# Fitting a nanobody to a phosphopantetheine-binding protein

How can one binder cover exposed hydrocarbon while also satisfying the negative charges around it? A site on a phosphopantetheine-binding protein from Nocardia poses this problem. Its helices present leucines and a phenylalanine alongside glutamates and aspartates, and its tail ends in a tryptophan.

Target sequence: MSTDDPRDELAEAVIAVWADLLDRPAVDMSDDFFRAGGNSLLAARLIQQLQAAFDIRLKLIDFFDEPTPLALCELVRSALERQLDAMSDDELMALLEQETW

Starting nanobody (VHH): QVQLVESGGGLVQPGGSLRLSCAASGFTASVYTMGWFRQDPGKEREFVAALHSILGVTAYADSVKGRFTISRDNAKNTLYLQMNNPKPEDTAVYYCARRDKIVRGGTLYELVYWGQGTQVTVSS

A model of the two together, with the target as the first chain:
């Protein structure tokens, strides 16, 4: 029975990149990246791919501090909030109009 | 197989209202933007409104600001365009569109999908 839980599309998108990189279909929000088969090179690639997919900047060192999907989602969310706070209406319009089509 | 299906178009009186819907199905988890575009015969497609999936922010063409509202029902995976106070110049075929950013096999893909469109006619 599917309950109505809030959709967390951010978490689903982050998990999709993590799962693709590590070639693992099931991801727990508390999994440890390095125990799941990751390494420093793969961590750098994960961060690069998330930066490209979300149009954000992340610091690899912050990921090493707590290398879990849960903590990574918090990093991504914070980066998105900073980006949104810095954008003017014209910049937001350009982003949505120019990138989507 | 991904699909965008528009509905809710038709004839509307000036000053009335109409709500367009776009049901999305078959998409994988991604960062995406959805939007509405419109096109008159013989003209280029015109941006109307867009909504970012993660940021939740919206943008509107100047010609529709204050009259149209874009929104999304996450549970139904459906995008809406509420058209208030429509004018004859809003007559067009309205298209739903979605742009996904997907990482697969270590590569970032940018994929654009379009619905088939729904006609909106604003009578004079």

Each binding verdict below is a prediction drawn from a computed structure, and nothing is measured. Numbering runs sequentially along each chain rather than following an antibody scheme. Mutations are always in the binder, and each design is built from and compared with the working design, the best so far.

## Design 1: Thr33His + Gly35Arg + His52Thr

Should Thr33His + Gly35Arg + His52Thr be a priority to make?

Prediction: No, binding falls sharply.

In the working design, CDR1 Thr33 rests against target Trp101, Gly35 grazes it, and CDR2 His52 meets target Leu96. The variant has no reliable pose. Crowding near the tryptophan is plausible, but no single mutation can be blamed.

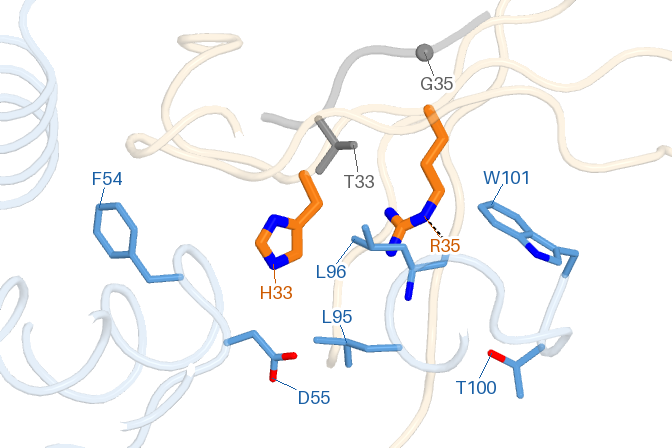
Thr33His and Gly35Arg near target Leu96 and Trp101, with old side chains gray, new ones orange and target residues blue. The close-ups each come from a single predicted structure, whose polar contacts are dashed; only those that persist from model to model count as bonds in the text.

## Design 2: Ala29Asn + Thr33Gln + Gly35Met

Would Ala29Asn + Thr33Gln + Gly35Met bind less well than the working design?

Prediction: Yes, far less well.

Ala29 ordinarily touches target Glu12. All three CDR1 residues grow, two of them beside target Trp101, and the complex cannot be modelled with confidence. Space may again be short.

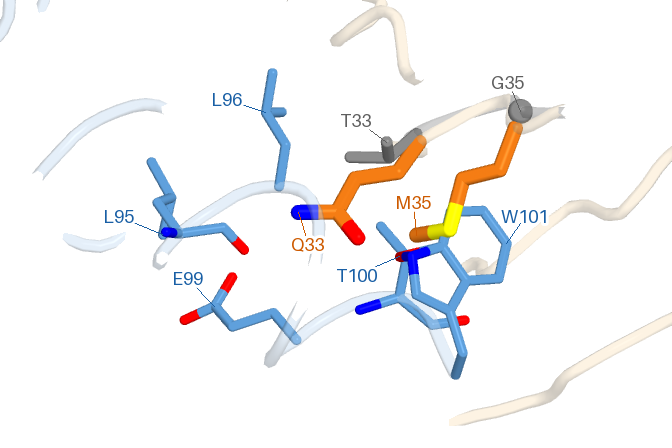
Thr33Gln and Gly35Met, overlaid on the earlier pose, near target Leu96 and Trp101.

## Design 3: Ala59Phe

Suppose Ala59Phe is introduced. What happens to binding?

Prediction: It probably weakens greatly.

The methyl of CDR2 Ala59 fits against target Met93 and Leu96. Phenylalanine suits such greasy neighbours chemically, yet no dependable pose emerges, suggesting that the ring is too large.

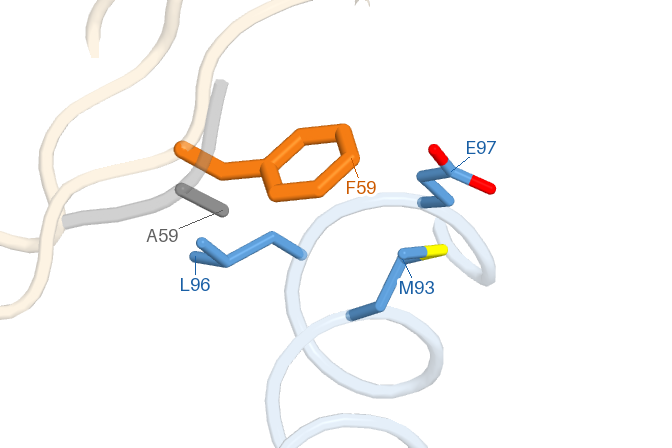
Ala59Phe with target Met93, Leu96 and Glu97.

## Design 4: Gly106Thr

Should we expect Gly106Thr to boost binding?

Prediction: No, expect a decline.

The backbone of CDR3 Gly106 hydrogen-bonds to target Asp20 and Gln49, whereas threonine makes no lasting contact. Binder Gly105 switches its hydrogen bond from Asp20 to Gln49, and Val103 gains contact with target Ala53. The loop may need backbone angles that glycine adopts more easily.

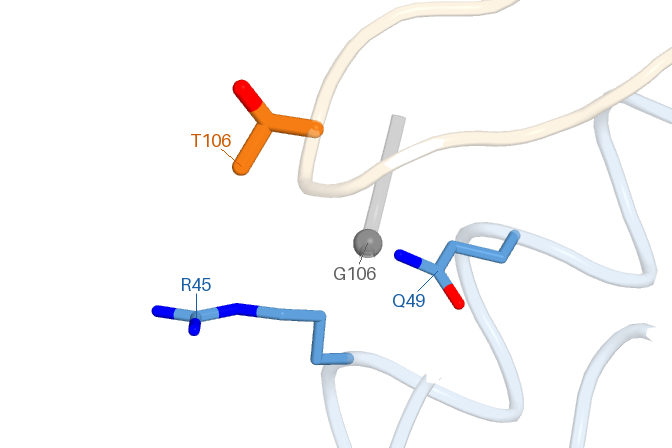
Gly106Thr near target Arg45 and Gln49, with the old binder overlaid on the new pose.

## Design 5: Ala59Trp

How does Ala59Trp affect the thermodynamic favourability of binding?

Prediction: It goes down steeply.

An even larger ring replaces the methyl facing target Met93 and Leu96, and the binder's placement becomes uncertain. Together, the two aromatic mutations point to a size limit here.

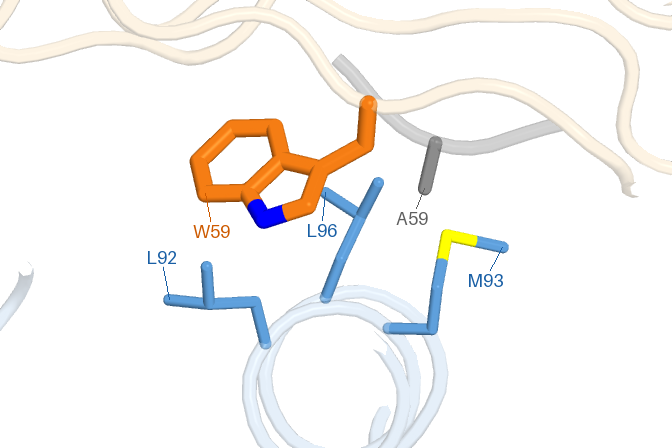
Ala59Trp with target Leu92, Met93 and Leu96.

## Design 6: Val31Lys + Ser53Gln

What consequence does Val31Lys + Ser53Gln have for binding?

Prediction: Binding becomes much weaker.

CDR1 Val31 lies against target Phe54, while CDR2 Ser53 only brushes target Glu9. No convincing pose remains. Putting a charge at a hydrophobic contact may be costly, though the glutamine could also contribute.

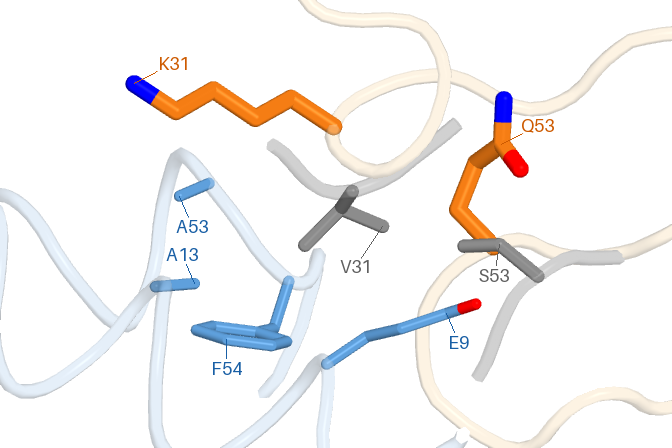
Val31Lys and Ser53Gln with target Glu9, Ala53 and Phe54.

## Design 7: Ala29Trp + Gly105Arg + Gly106Ile

Does Ala29Trp + Gly105Arg + Gly106Ile deserve priority?

Prediction: No, binding drops heavily.

Bulky side chains replace the alanine beside target Glu12 and both glycines whose backbones bind target Asp20. The binder finds no clear position. Restricting the glycine loop is one possible cause, consistent with Gly106Thr.

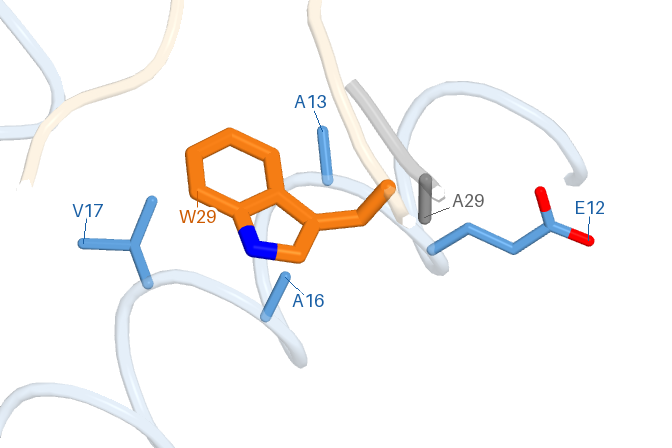
Ala29Trp with target Glu12, Ala13, Ala16 and Val17.

## Design 8: Lys101Arg

Would the Lys101Arg variant bind less well than the working design?

Prediction: No, it would bind better.

CDR3 Lys101 touches target Ala53 and forms a salt bridge with target Asp55. Arginine instead hydrogen-bonds to the backbone of target Ala52 and Ala53. Its broad guanidinium group probably suits the carbonyls exposed near this helix end. Binder Val103 also gains contact with Ala53, while His52 loses target Leu96. This becomes the working design.

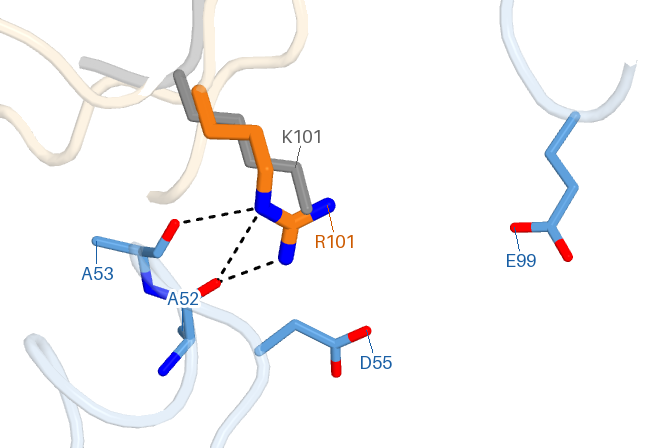
Lys101Arg with target Ala52, Ala53 and Asp55.

## Design 9: Gly35Arg + Leu55Glu + Leu108Asn

What would happen to binding with Gly35Arg + Leu55Glu + Leu108Asn?

Prediction: It would probably weaken severely.

CDR2 Leu55 covers target Leu80, and CDR3 Leu108 covers target Ala52. Both turn polar while arginine arrives near target Trp101. With no trustworthy pose, lost hydrophobic contact cannot be separated from crowding.

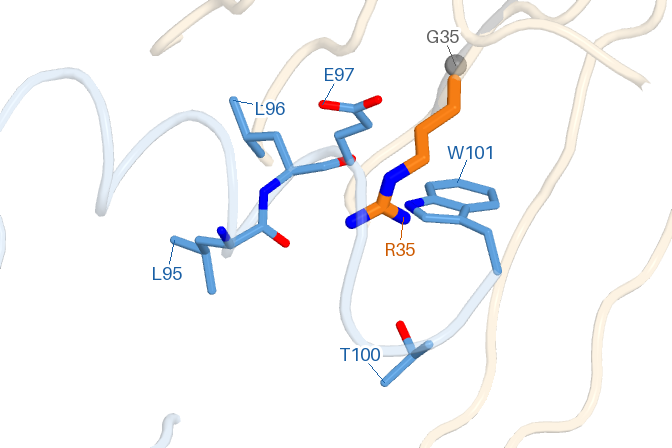
Gly35Arg, overlaid on the earlier pose, near target Leu96 and Trp101.

## Design 10: Val103Arg

Is Val103Arg likely to boost binding?

Prediction: No, expect a large decline.

CDR3 Val103 nestles against target Gln49 and Ala53. With arginine, the model cannot settle on a complex. A long, charged side chain seems ill suited to this spot, despite the target's overall acidity.

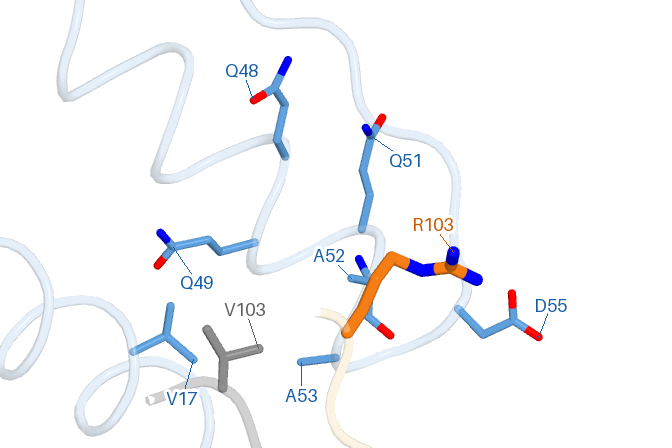
Val103Arg, overlaid on the earlier pose, near target Gln49, Ala52 and Ala53.

## Design 11: Ser53Gly

What does Ser53Gly do to the favourability of binding?

Prediction: It goes down markedly.

Ser53 scarcely reaches target Glu9, yet the glycine variant lacks a reliable pose. That faint contact does not explain the loss, although glycine might loosen CDR2.

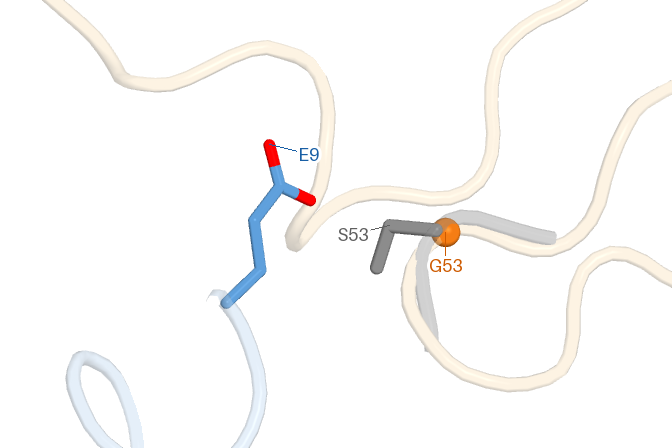
Ser53Gly, overlaid on the earlier pose, beside target Glu9.

## Design 12: Arg101Trp + Glu110Arg

What follows for binding from Arg101Trp + Glu110Arg?

Prediction: Binding becomes far weaker.

Tryptophan removes the guanidinium that binds the backbone of target Ala52 and Ala53. The other mutation reverses a CDR3 charge that just skims target Thr100. The pose becomes doubtful, plausibly through the lost hydrogen bonds, though neither mutation is tested alone.

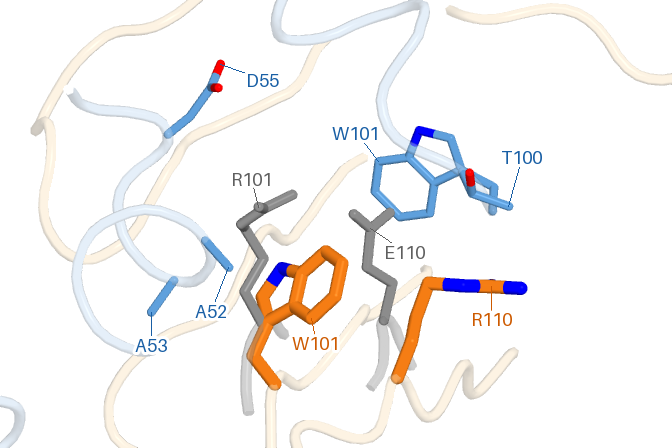
Arg101Trp and Glu110Arg with target Ala52, Ala53, Asp55 and Thr100.

## Design 13: Arg99Leu

Should Arg99Leu be high on the list to make?

Prediction: No, binding falls a long way.

CDR3 Arg99 lies along target Thr100 and Trp101, and leucine yields no credible complex. Arginine can rest on an aromatic ring while offering charge and hydrogen bonds to the acidic tail, so hydrocarbon alone may be insufficient.

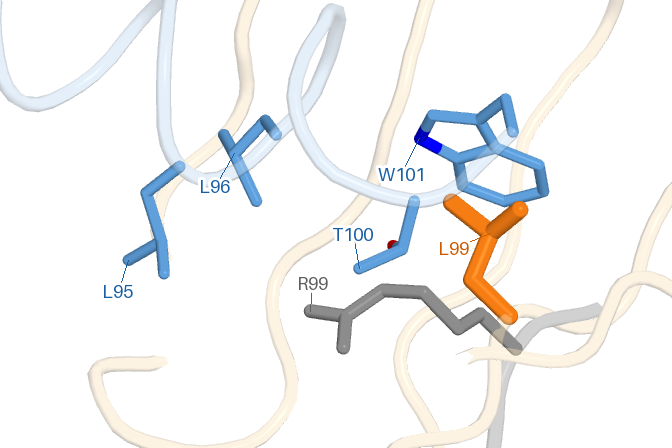
Arg99Leu, overlaid on the earlier pose, near target Thr100 and Trp101.

## Design 14: Ser53Asn + Ile102Leu

Would Ser53Asn + Ile102Leu bind less well than the working design?

Prediction: No, it would bind better.

Asn53 sits against target Glu9, which serine barely reaches. CDR3 position 102 makes no persistent contact before or after. Nearby in CDR2, Ile54 trades target Leu80 for Phe54, and Val57 gains target Leu96. Asparagine may seat this loop better, but the credit belongs to the pair. Both mutations join the working design.

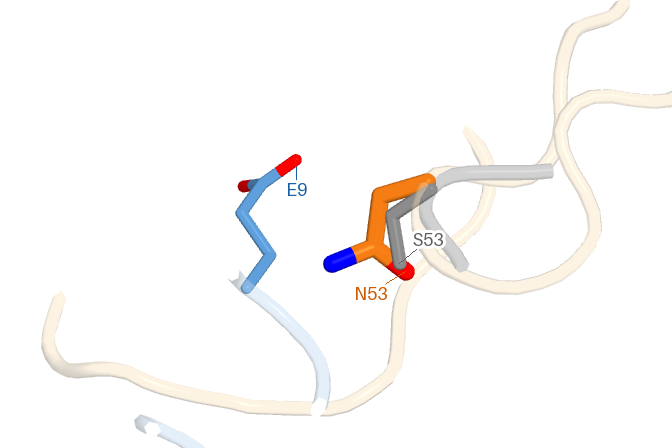
Ser53Asn beside target Glu9.

## Design 15: Thr58Leu + Leu108Asn + Val112Ile

Suppose Thr58Leu + Leu108Asn + Val112Ile is introduced. How does binding respond?

Prediction: It probably weakens a great deal.

Position 108 leaves target Ala52 and hydrogen-bonds to the backbone of target Gln49. CDR2 position 58 stays marginal, and CDR3 position 112 still touches target Trp101. Binder Thr33 and Arg99 gain target Glu99, and Leu55 shifts from target Leu80 to Leu84. However, Val57 loses target Leu84 and Val103 loses target Ala53. The new polar contacts apparently do not repay the lost packing.

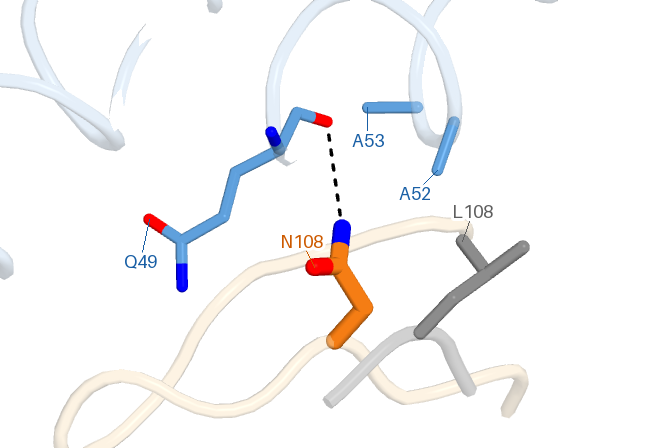
Leu108Asn with target Gln49, Ala52 and Ala53.

## Design 16: Arg99Gly

Can we expect a boost from Arg99Gly?

Prediction: No, expect a steep decline.

Arg99 hydrogen-bonds to target Thr100 and covers target Trp101, while glycine hardly reaches the ring. Binder Ala29 and Tyr32 also lose their contacts with target Glu12 and Glu9, despite small packing gains elsewhere. As with Arg99Leu, arginine's reach and polar tip seem to be missed.

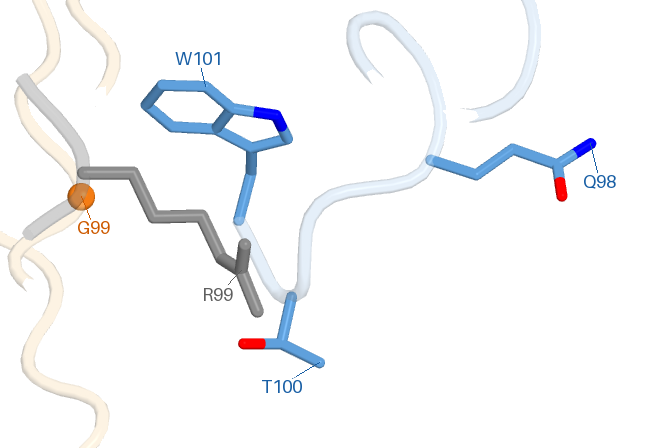
Arg99Gly with target Gln98, Thr100 and Trp101.

## Design 17: Met34Thr + Thr107Val + Glu110Ile

How is the favourability of binding affected by Met34Thr + Thr107Val + Glu110Ile?

Prediction: It goes up.

CDR1 position 34 only grazes target Trp101 before and after, and CDR3 positions 107 and 110 stay out of steady contact. The gains appear elsewhere: binder Val31 meets target Ala53, Asn53 hydrogen-bonds to target Glu9, and Arg99 touches target Glu99. Altered loop shape or one less negative charge might help, but direct contacts identify no cause. All three mutations are kept.

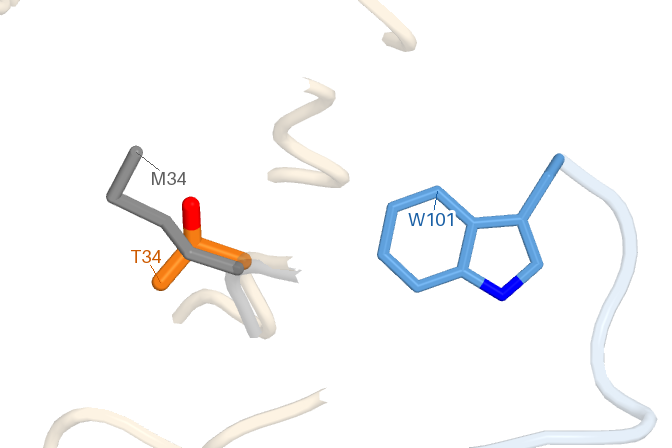
Met34Thr near target Trp101.

## What this target wants from a binder

Design 17 is the best overall and is predicted to bind far better than the starting nanobody. It carries Met34Thr + Ser53Asn + Lys101Arg + Ile102Leu + Thr107Val + Glu110Ile.

Final sequence: QVQLVESGGGLVQPGGSLRLSCAASGFTASVYTTGWFRQDPGKEREFVAALHNILGVTAYADSVKGRFTISRDNAKNTLYLQMNNPKPEDTAVYYCARRDRLVRGGVLYILVYWGQGTQVTVSS

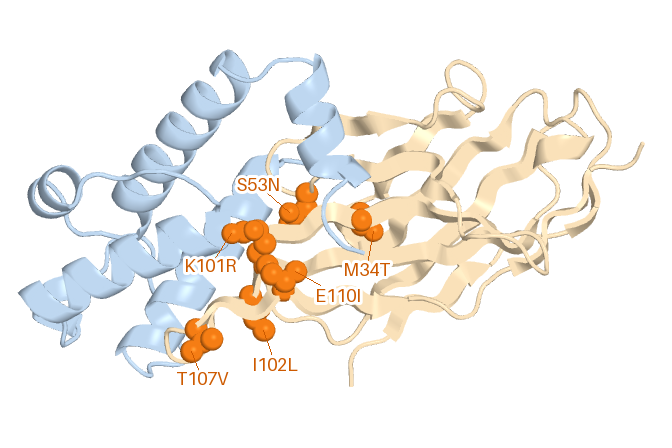
The final complex, with the target pale blue, the binder pale orange and side chains that differ from the start as orange spheres.

The predictions favor a closely fitted, largely hydrophobic surface. Binder Val31 and Ile54 cover target Phe54, while Leu55, Val57 and a small Ala59 follow the target's leucines and Met93. Compact Val103 and nonpolar Leu108 meet target Ala53 and Ala52. Binder Thr33, Phe37, Ala97, Val112 and Trp114 surround target Trp101.

They also favor well-placed hydrogen-bond donors: binder Arg99 at the target's tail and Arg101 at the backbone of target Ala52 and Ala53. Binder Tyr32, Asn53 and Arg72 engage target Glu9, while Arg104 and the Gly105 backbone engage target Asp20.

In the binder, the predictions argue against aromatic rings at 59, arginine at 103, glycine at 53, threonine at 106, and leucine or glycine at 99. Enlarging 33 or 35 and making 31, 55 or 108 polar also look unfavourable, though that evidence comes only from combined mutations.